Target, a class I SAM-dependent methyltransferase from Algiphilus (possibly a single domain of it): MREPDLPSSTIREAPLLAAADTTSSHSGAALAESLSQRLAAGRRQLIARAVGLHRQRDLRVLDATAGFGRDAMLLAALGAEVDCCERHPAVYAKLREAIVLLPEDVATRMHCHAVDARVLFADARWDVIFLDPMYTPTKKQALPRAAAQALRELVGEDTDADTLLAPARAVALRRVVVKRALRAPPLAGSRPMQSLRGNSIRFDLYAPTAAES

Starting design, a 94-residue minibinder: MSEKEKKEEKELVEKFRKWLKIAVLYDEGKISWKERDKELNKIDLDDIYSAPLPGGSNGVLENAKNYLEVFIKEVKDKEAKEELKELYNKYIKK

Backbone model:
Amino acid sequence: MREPDLPSSTIREAPLLAAADTTSSHSGAALAESLSQRLAAGRRQLIARAVGLHRQRDLRVLDATAGFGRDAMLLAALGAEVDCCERHPAVYAKLREAIVLLPEDVATRMHCHAVDARVLFADARWDVIFLDPMYTPTKKQALPRAAAQALRELVGEDTDADTLLAPARAVALRRVVVKRALRAPPLAGSRPMQSLRGNSIRFDLYAPTAAES
Amino acid sequence: MSEKEKKEEKELVEKFRKWLKIAVLYDEGKISWKERDKELNKIDLDDIYSAPLPGGSNGVLENAKNYLEVFIKEVKDKEAKEELKELYNKYIKK
């Protein structure tokens, strides 16, 4: 299936509408102009500082929840080599379409993977792993009560955070960066080592964990 | 060792000095987590956070301790190394 959940209410109303409006309704010139506008904020803008691109251009970054790629494209334009993971086929297809429209020097720094990011953790390391857990498909299927309860018990309210944050900290060489709404609690209740706060968002920074001996 | 490298290591010592003061104030309950982050954001800690770390903690003082132990081993300038050891003794070791 090319679009696993596009007609479902989980992705067609909130996060996909914003991303689709940005990528699907714009020409390549409009996409380049939008990226250039974000770049005009300079290398000391909050996301660049959170990742470390204000000090170093050639960082290897994993965007583990790439979505439609807005943040990954900015990081690549700032000089990072970016691996982008997006497991949902319809979102991944849109990401690939958007990359084709980018300036060549940005597009060549982006490497996309239609997998859950944890698939890559066995074989690769990154200077920084970037997580945006605000993108979460909503499960809106009409389930019997017992099935809905079983699903909640299987998934949990913070399962995505626990299944991704801890493994990411194990393979990041410098840090894991988590994008959060200003007032959201720390991901999975895990207090970061530092938070960089902007006007509408923050970035929580997490230290890498010990490598297994 | 170049004069540039010596200057960089002296600046690193001052970053640790500021970091440890902030961490202790937070640990003593004298500032909030948000005030801690505000003060830390005045320091560019990227060079410290970029070091490989054998084990990490998001605990404020424990994290500073872990990085300090790394840099005591890594810095080459003898004055900088001694200053880092003094900070360790003052804020970490009793």

The site centres on the target strand from Met193 to Arg197. Around it lie a basic patch (Arg55, Arg174 and Arg175, with His54 alongside) and a loop from Ala207 to Ala210. The binder starts with helix 2 along the strand, helix 3 against the basic patch and the following loop near target Pro208. Every structure here, and every gain, loss or tie, is a computational estimate rather than a measurement. Each step mutates the best design so far, called the parent.

Step 1. With D47A and G56L, predicted binding weakens. In the parent, binder Asp47 rests against target Arg55, while binder Gly56 grazes target Arg169 and the Ala207 to Ala210 loop. The variant cannot be placed reliably, so its contacts are unknown. Losing an acid beside an arginine or crowding the loop could each be responsible.

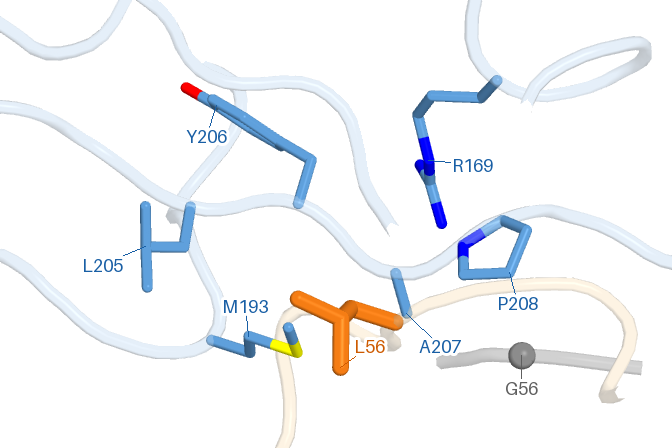
G56L overlaid on the parent's pose near target Arg169, Ala207 and Pro208, with the old side chain gray, the new one orange and target residues blue. Throughout, dashed lines are the polar contacts of just the one model drawn; some don't hold up in repeat predictions, and the text doesn't count them.

Step 2. Bottom line on Y26F, N41D and Y67I: poorer predicted binding. No dependable pose emerges. Binder Tyr26 loses the hydroxyl that presumably makes its hydrogen bond to target Arg191. Binder Asn41, which hydrogen-bonds to target Gln194 and the Ser195 backbone, becomes an acid whose side chain cannot donate such bonds. Binder Tyr67 has only glancing contacts to lose, but the three effects cannot be separated.

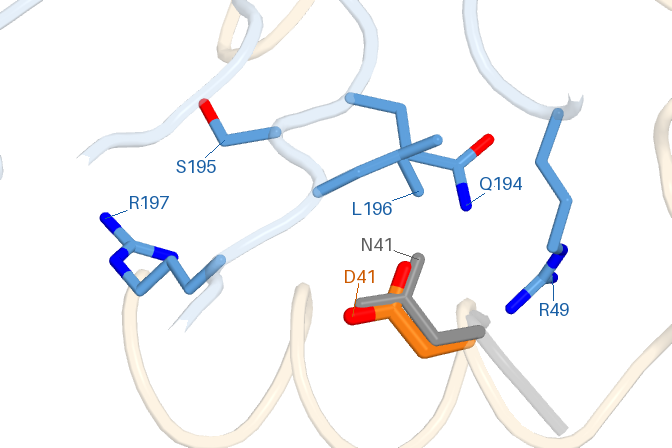
N41D overlaid on the parent's pose, beside target Gln194, Ser195 and Leu196.

Step 3. With G56A, the design likely ranks below the parent as a binder. One added methyl beside the target's Pro208 loop is enough to leave the placement uncertain. Together with step 1, this suggests that binder position 56 needs either glycine's small size or its unusual backbone freedom.

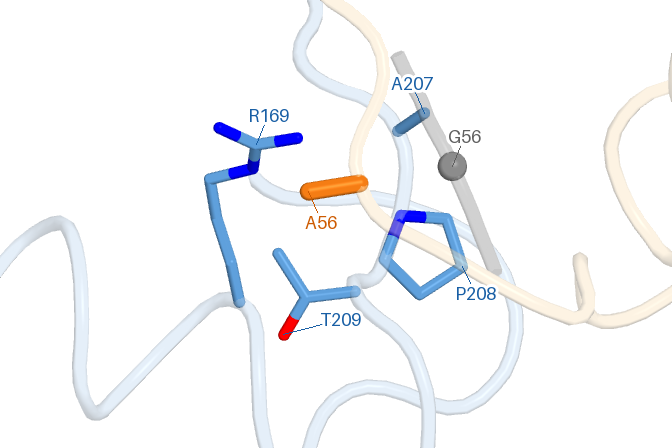
G56A overlaid on the parent's pose, near target Arg169 and Ala207 to Thr209.

Step 4. In this binder, L45R with D46T is predicted to reduce binding. The parent's Asp46 forms salt bridges with target Arg55 and Arg175, while its Leu45 only brushes target Gln194. The mutations remove a negative charge and add a positive one near a basic surface, which may be why no clear binding mode appears.

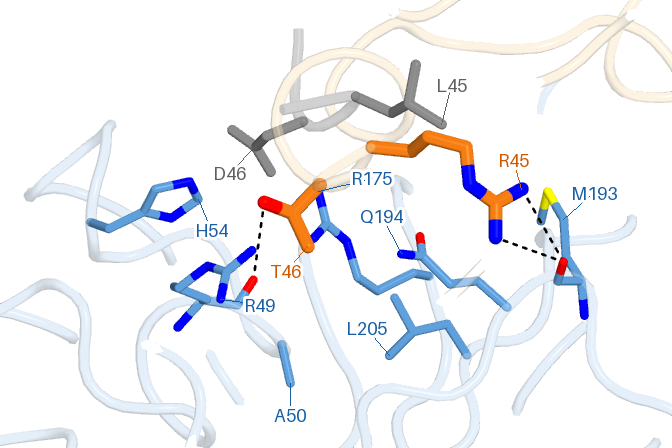
D46T and L45R with target His54, Arg175 and Gln194.

Step 5. With Y26F and D37P, modelled binding weakens, and the complex is poorly defined. Binder Tyr26 again loses its hydroxyl near target Arg191. The parent's Asp37 hydrogen-bonds to target Ser195 and pairs with target Arg197. Proline's side chain can do neither, and it may also distort helix 2.

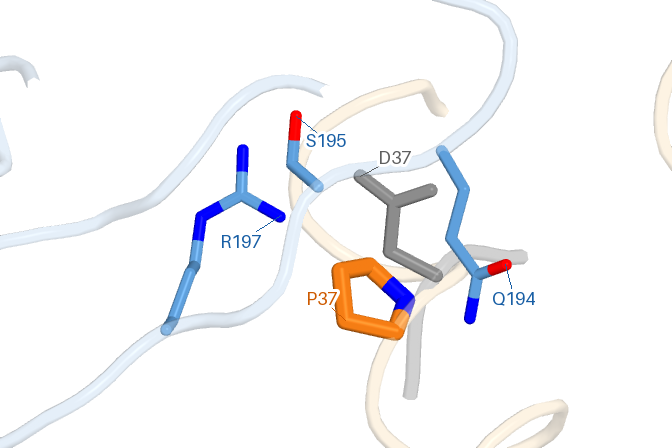
D37P overlaid on the parent's pose, next to target Gln194, Ser195 and Arg197.

Step 6. The bottom line on S50R and L53F is poorer computed binding. In the parent, Ser50 sits against target Arg174 and Leu53 against target Pro208. Charge repulsion at the first position and excess bulk at the second are both plausible, though there is no trustworthy pose in which to check them.

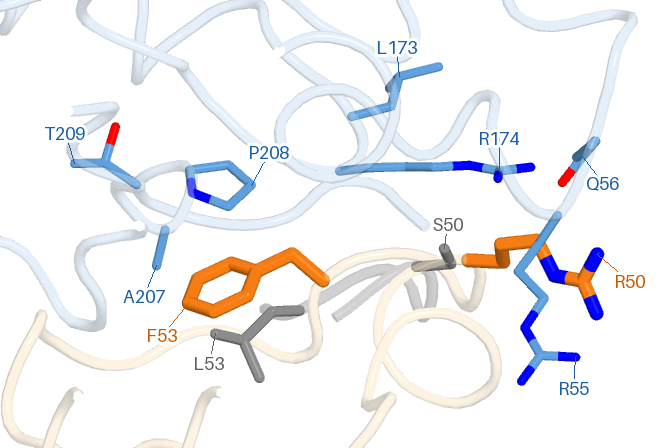
L53F and S50R with target Arg55, Arg174 and Pro208.

Step 7. With W33E, D44F and S50D, the design is expected to bind less well than the parent. The binder gives up the Trp33 ring that lies on target Arg191 and Pro192, and the Asp44 carboxylate that engages target His54 and Arg55. An acid at binder position 50 might suit target Arg174, but the new arrangement is unresolved and any benefit is hidden.

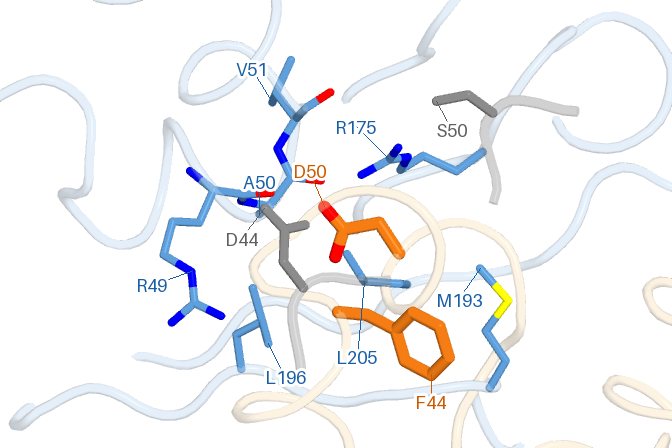
S50D and D44F overlaid on the parent's pose, with target Arg49, Arg175 and Leu205.

Step 8. In this binder, D37N boosts predicted binding. Binder Asn37 still lies against target Ser195 and hydrogen-bonds to its backbone. The bond to that serine's side chain and the salt bridge to target Arg197 disappear, as does the bond from binder Asn58 to the target Arg191 backbone. These losses do not explain the gain. Perhaps a neutral amide, which both donates and accepts hydrogen bonds, fits the strand better. D37N is carried forward.

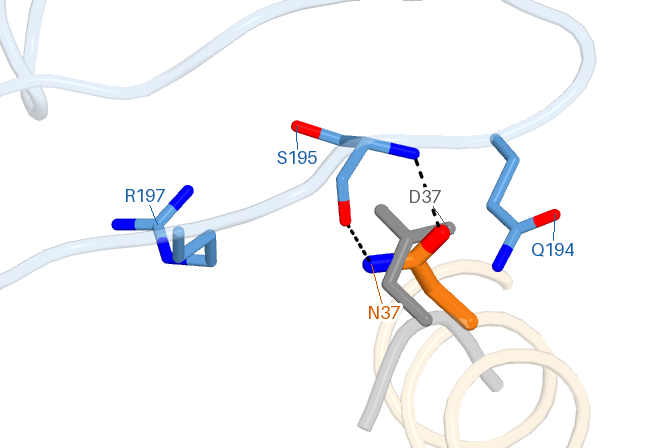
D37N beside target Gln194, Ser195 and Arg197.

Step 9. With L53I, P54E and N66A, predicted binding improves greatly. Binder Ile53 rests on target Pro208, as the leucine did. Binder position 54 goes from skimming the target loop to holding an acid near target Glu212, nominally unfavorable, and binder position 66 has no lasting contact in either form. Elsewhere, new hydrogen bonds join binder Ser50 to target Arg174, and binder Asn58 to target Arg169 and Ser190. The binder loop may be settling into a better position, although no single mutation can be credited. All three enter the parent.

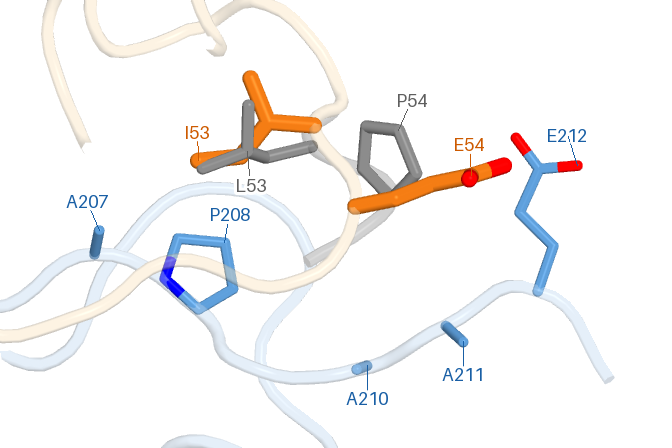
L53I and P54E with target Pro208, Ala210 and Glu212.

Step 10. Bottom line on N37G, L40A and E54L: far poorer predicted binding, with no credible pose. The binder loses the side chains of Asn37 and Leu40, which meet target Ser195 and Gln194 respectively, and glycine may loosen helix 2. If removing binder Glu54 eases repulsion from target Glu212, that does not compensate.

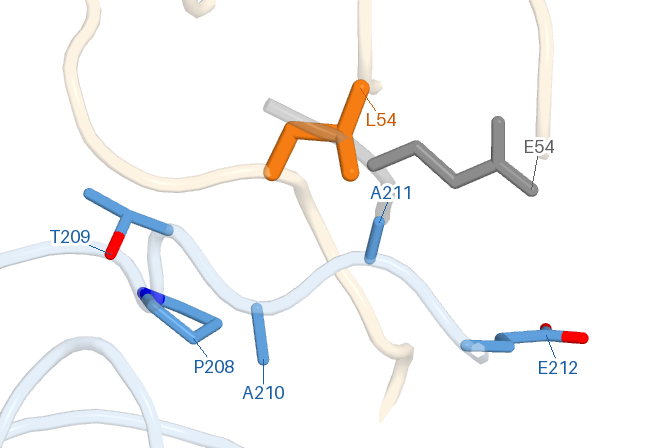
E54L overlaid on the parent's pose, alongside target Pro208 to Glu212.

Step 11. With W19Y and R36K, the design likely ranks far above the parent in predicted binding. Binder Lys36 keeps the arginine's hydrogen bond to the target Met193 backbone, and binder position 19 has no persistent contact before or after. Binder Trp33 gains a hydrogen bond to the target Pro192 backbone. Target Arg55 loses both its like-charge encounter with binder Lys15 and its salt bridge with binder Asp44, and binder Tyr49 eases off target Gln194. A subtle reseating could explain the gain, with either mutation responsible. Both are kept.

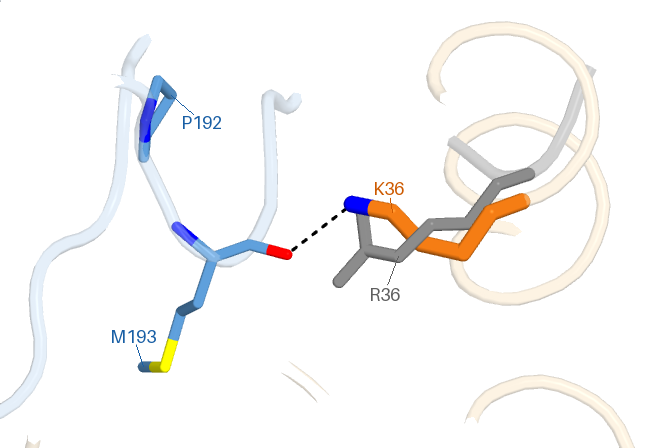
R36K beside target Pro192 and Met193.

Step 12. In this binder, D46W with N58W sharply reduces computed binding. The parent's Asp46 bridges target Arg55 and Arg175, and its Asn58 hydrogen-bonds to target Arg169 and Ser190. Bulky indoles probably cannot reproduce these compact polar contacts, and the variant finds no convincing placement.

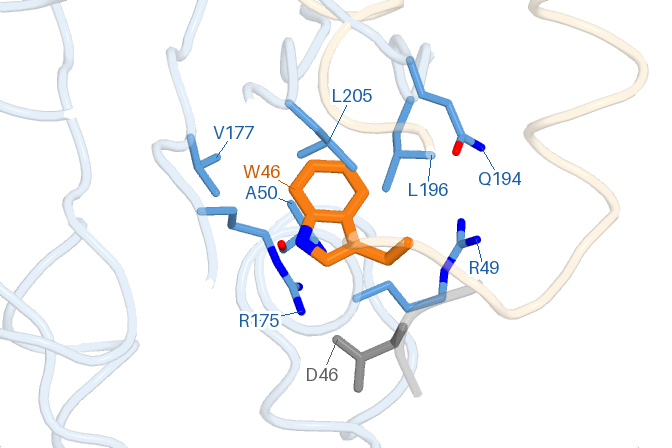
D46W overlaid on the parent's pose, with target Arg175, Gln194 and Leu205.

Step 13. With E54D, predicted binding holds about steady. The parent's Glu54 now only skims target Thr209 and Ala210, and the shorter aspartate just reaches target Ala211. The acid's length seems to matter little at this peripheral position. The parent keeps Glu54.

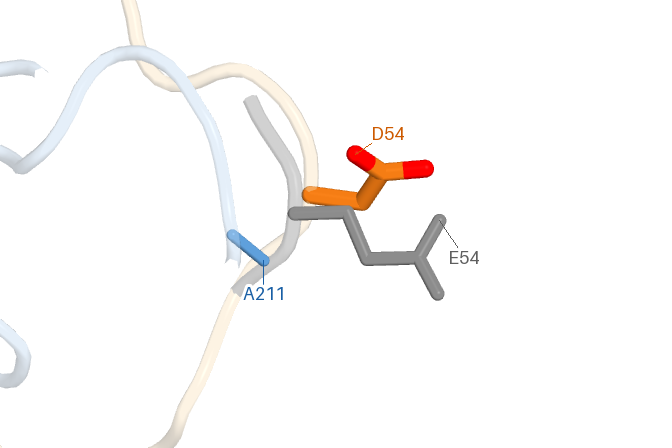
E54D near target Ala211.

Step 14. The bottom line on N37S, D47T and E54R is much poorer modelled binding, and the new contacts cannot be read with confidence. Serine may be too short to replace binder Asn37 at the target Ser195 backbone. Binder Asp47 and Glu54 touch the target only lightly, but replacing them makes the binder more positive against an arginine-rich site, which could also hurt.

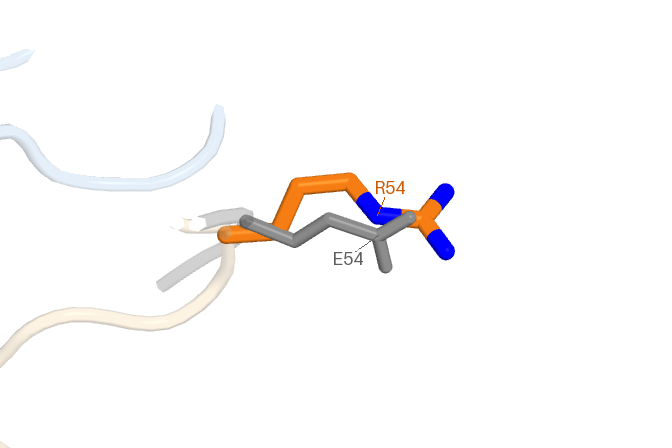
E54R, with no target residue close enough to be drawn.

Step 15. With L40Q and G55Y, the design is expected to rank far below the parent as a binder. Binder Gln40 still lies on target Gln194, and binder Tyr55, like the glycine, only grazes the target's Pro208 loop. Target Arg55 regains its salt bridge with binder Asp44 and its proximity to binder Lys15. These small changes do not account for so large a drop. Lost hydrophobic character or a strained loop may contribute.

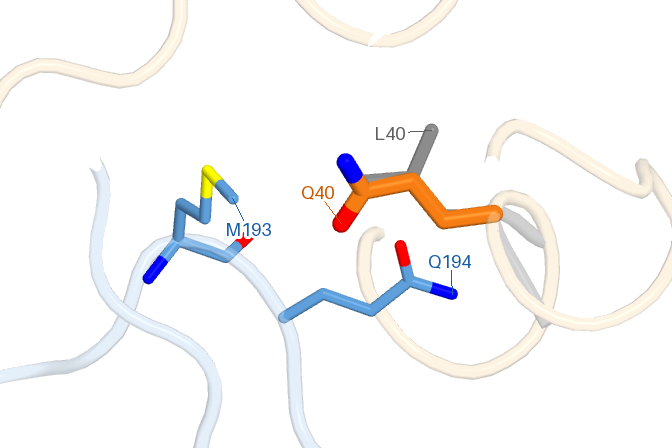
L40Q beside target Met193 and Gln194.

The best design comes from step 11 and carries W19Y, R36K, D37N, L53I, P54E and N66A. It is predicted to bind far better than the start, with a confidently modelled interface.

Final sequence: MSEKEKKEEKELVEKFRKYLKIAVLYDEGKISWKEKNKELNKIDLDDIYSAPIEGGSNGVLENAKAYLEVFIKEVKDKEAKEELKELYNKYIKK

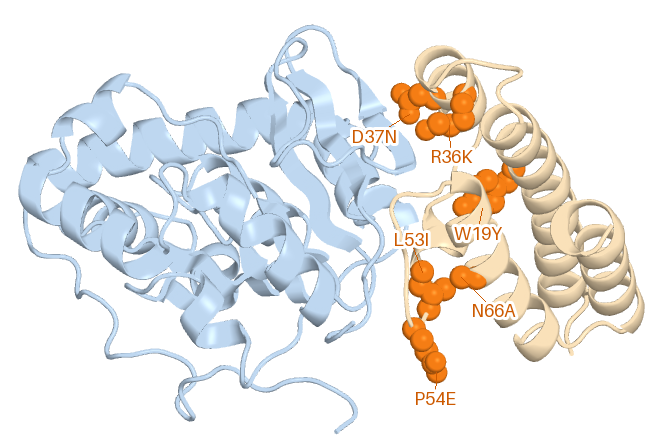
The whole final complex, with the target pale blue, the binder pale orange and the side chains that differ from the start as orange spheres.

Along the target strand, the predictions favor hydrogen bonds to the backbone, supported by nonpolar packing. Binder Trp33 covers target Arg191 and Pro192, binder Lys36 bonds to target Met193, and the amides of binder Asn37 and Asn41 meet target Ser195. Binder Leu40 rests on target Gln194, and binder Tyr49 on target Met193 and Leu205. Among these, only the preference for asparagine over aspartate at 37 is isolated by a single mutation.

At the basic patch, the favored binder has an acid at 46 for target Arg55 and Arg175, another at 44 for target His54, and a small hydroxyl at 50 for target Arg174 and Arg175. In its loop, aliphatic Ile53 and the Gly56 backbone hold target Pro208, while the Ser57 backbone and compact, polar Asn58 engage target Arg169. Either acid serves at binder position 54.

The predictions argue against any side chain at binder position 56. Less directly, since the mutations come in groups, they also disfavor proline or glycine at 37, a smaller or polar residue at 40, large aromatics in place of the polar contacts, and added positive charge facing the target's arginines.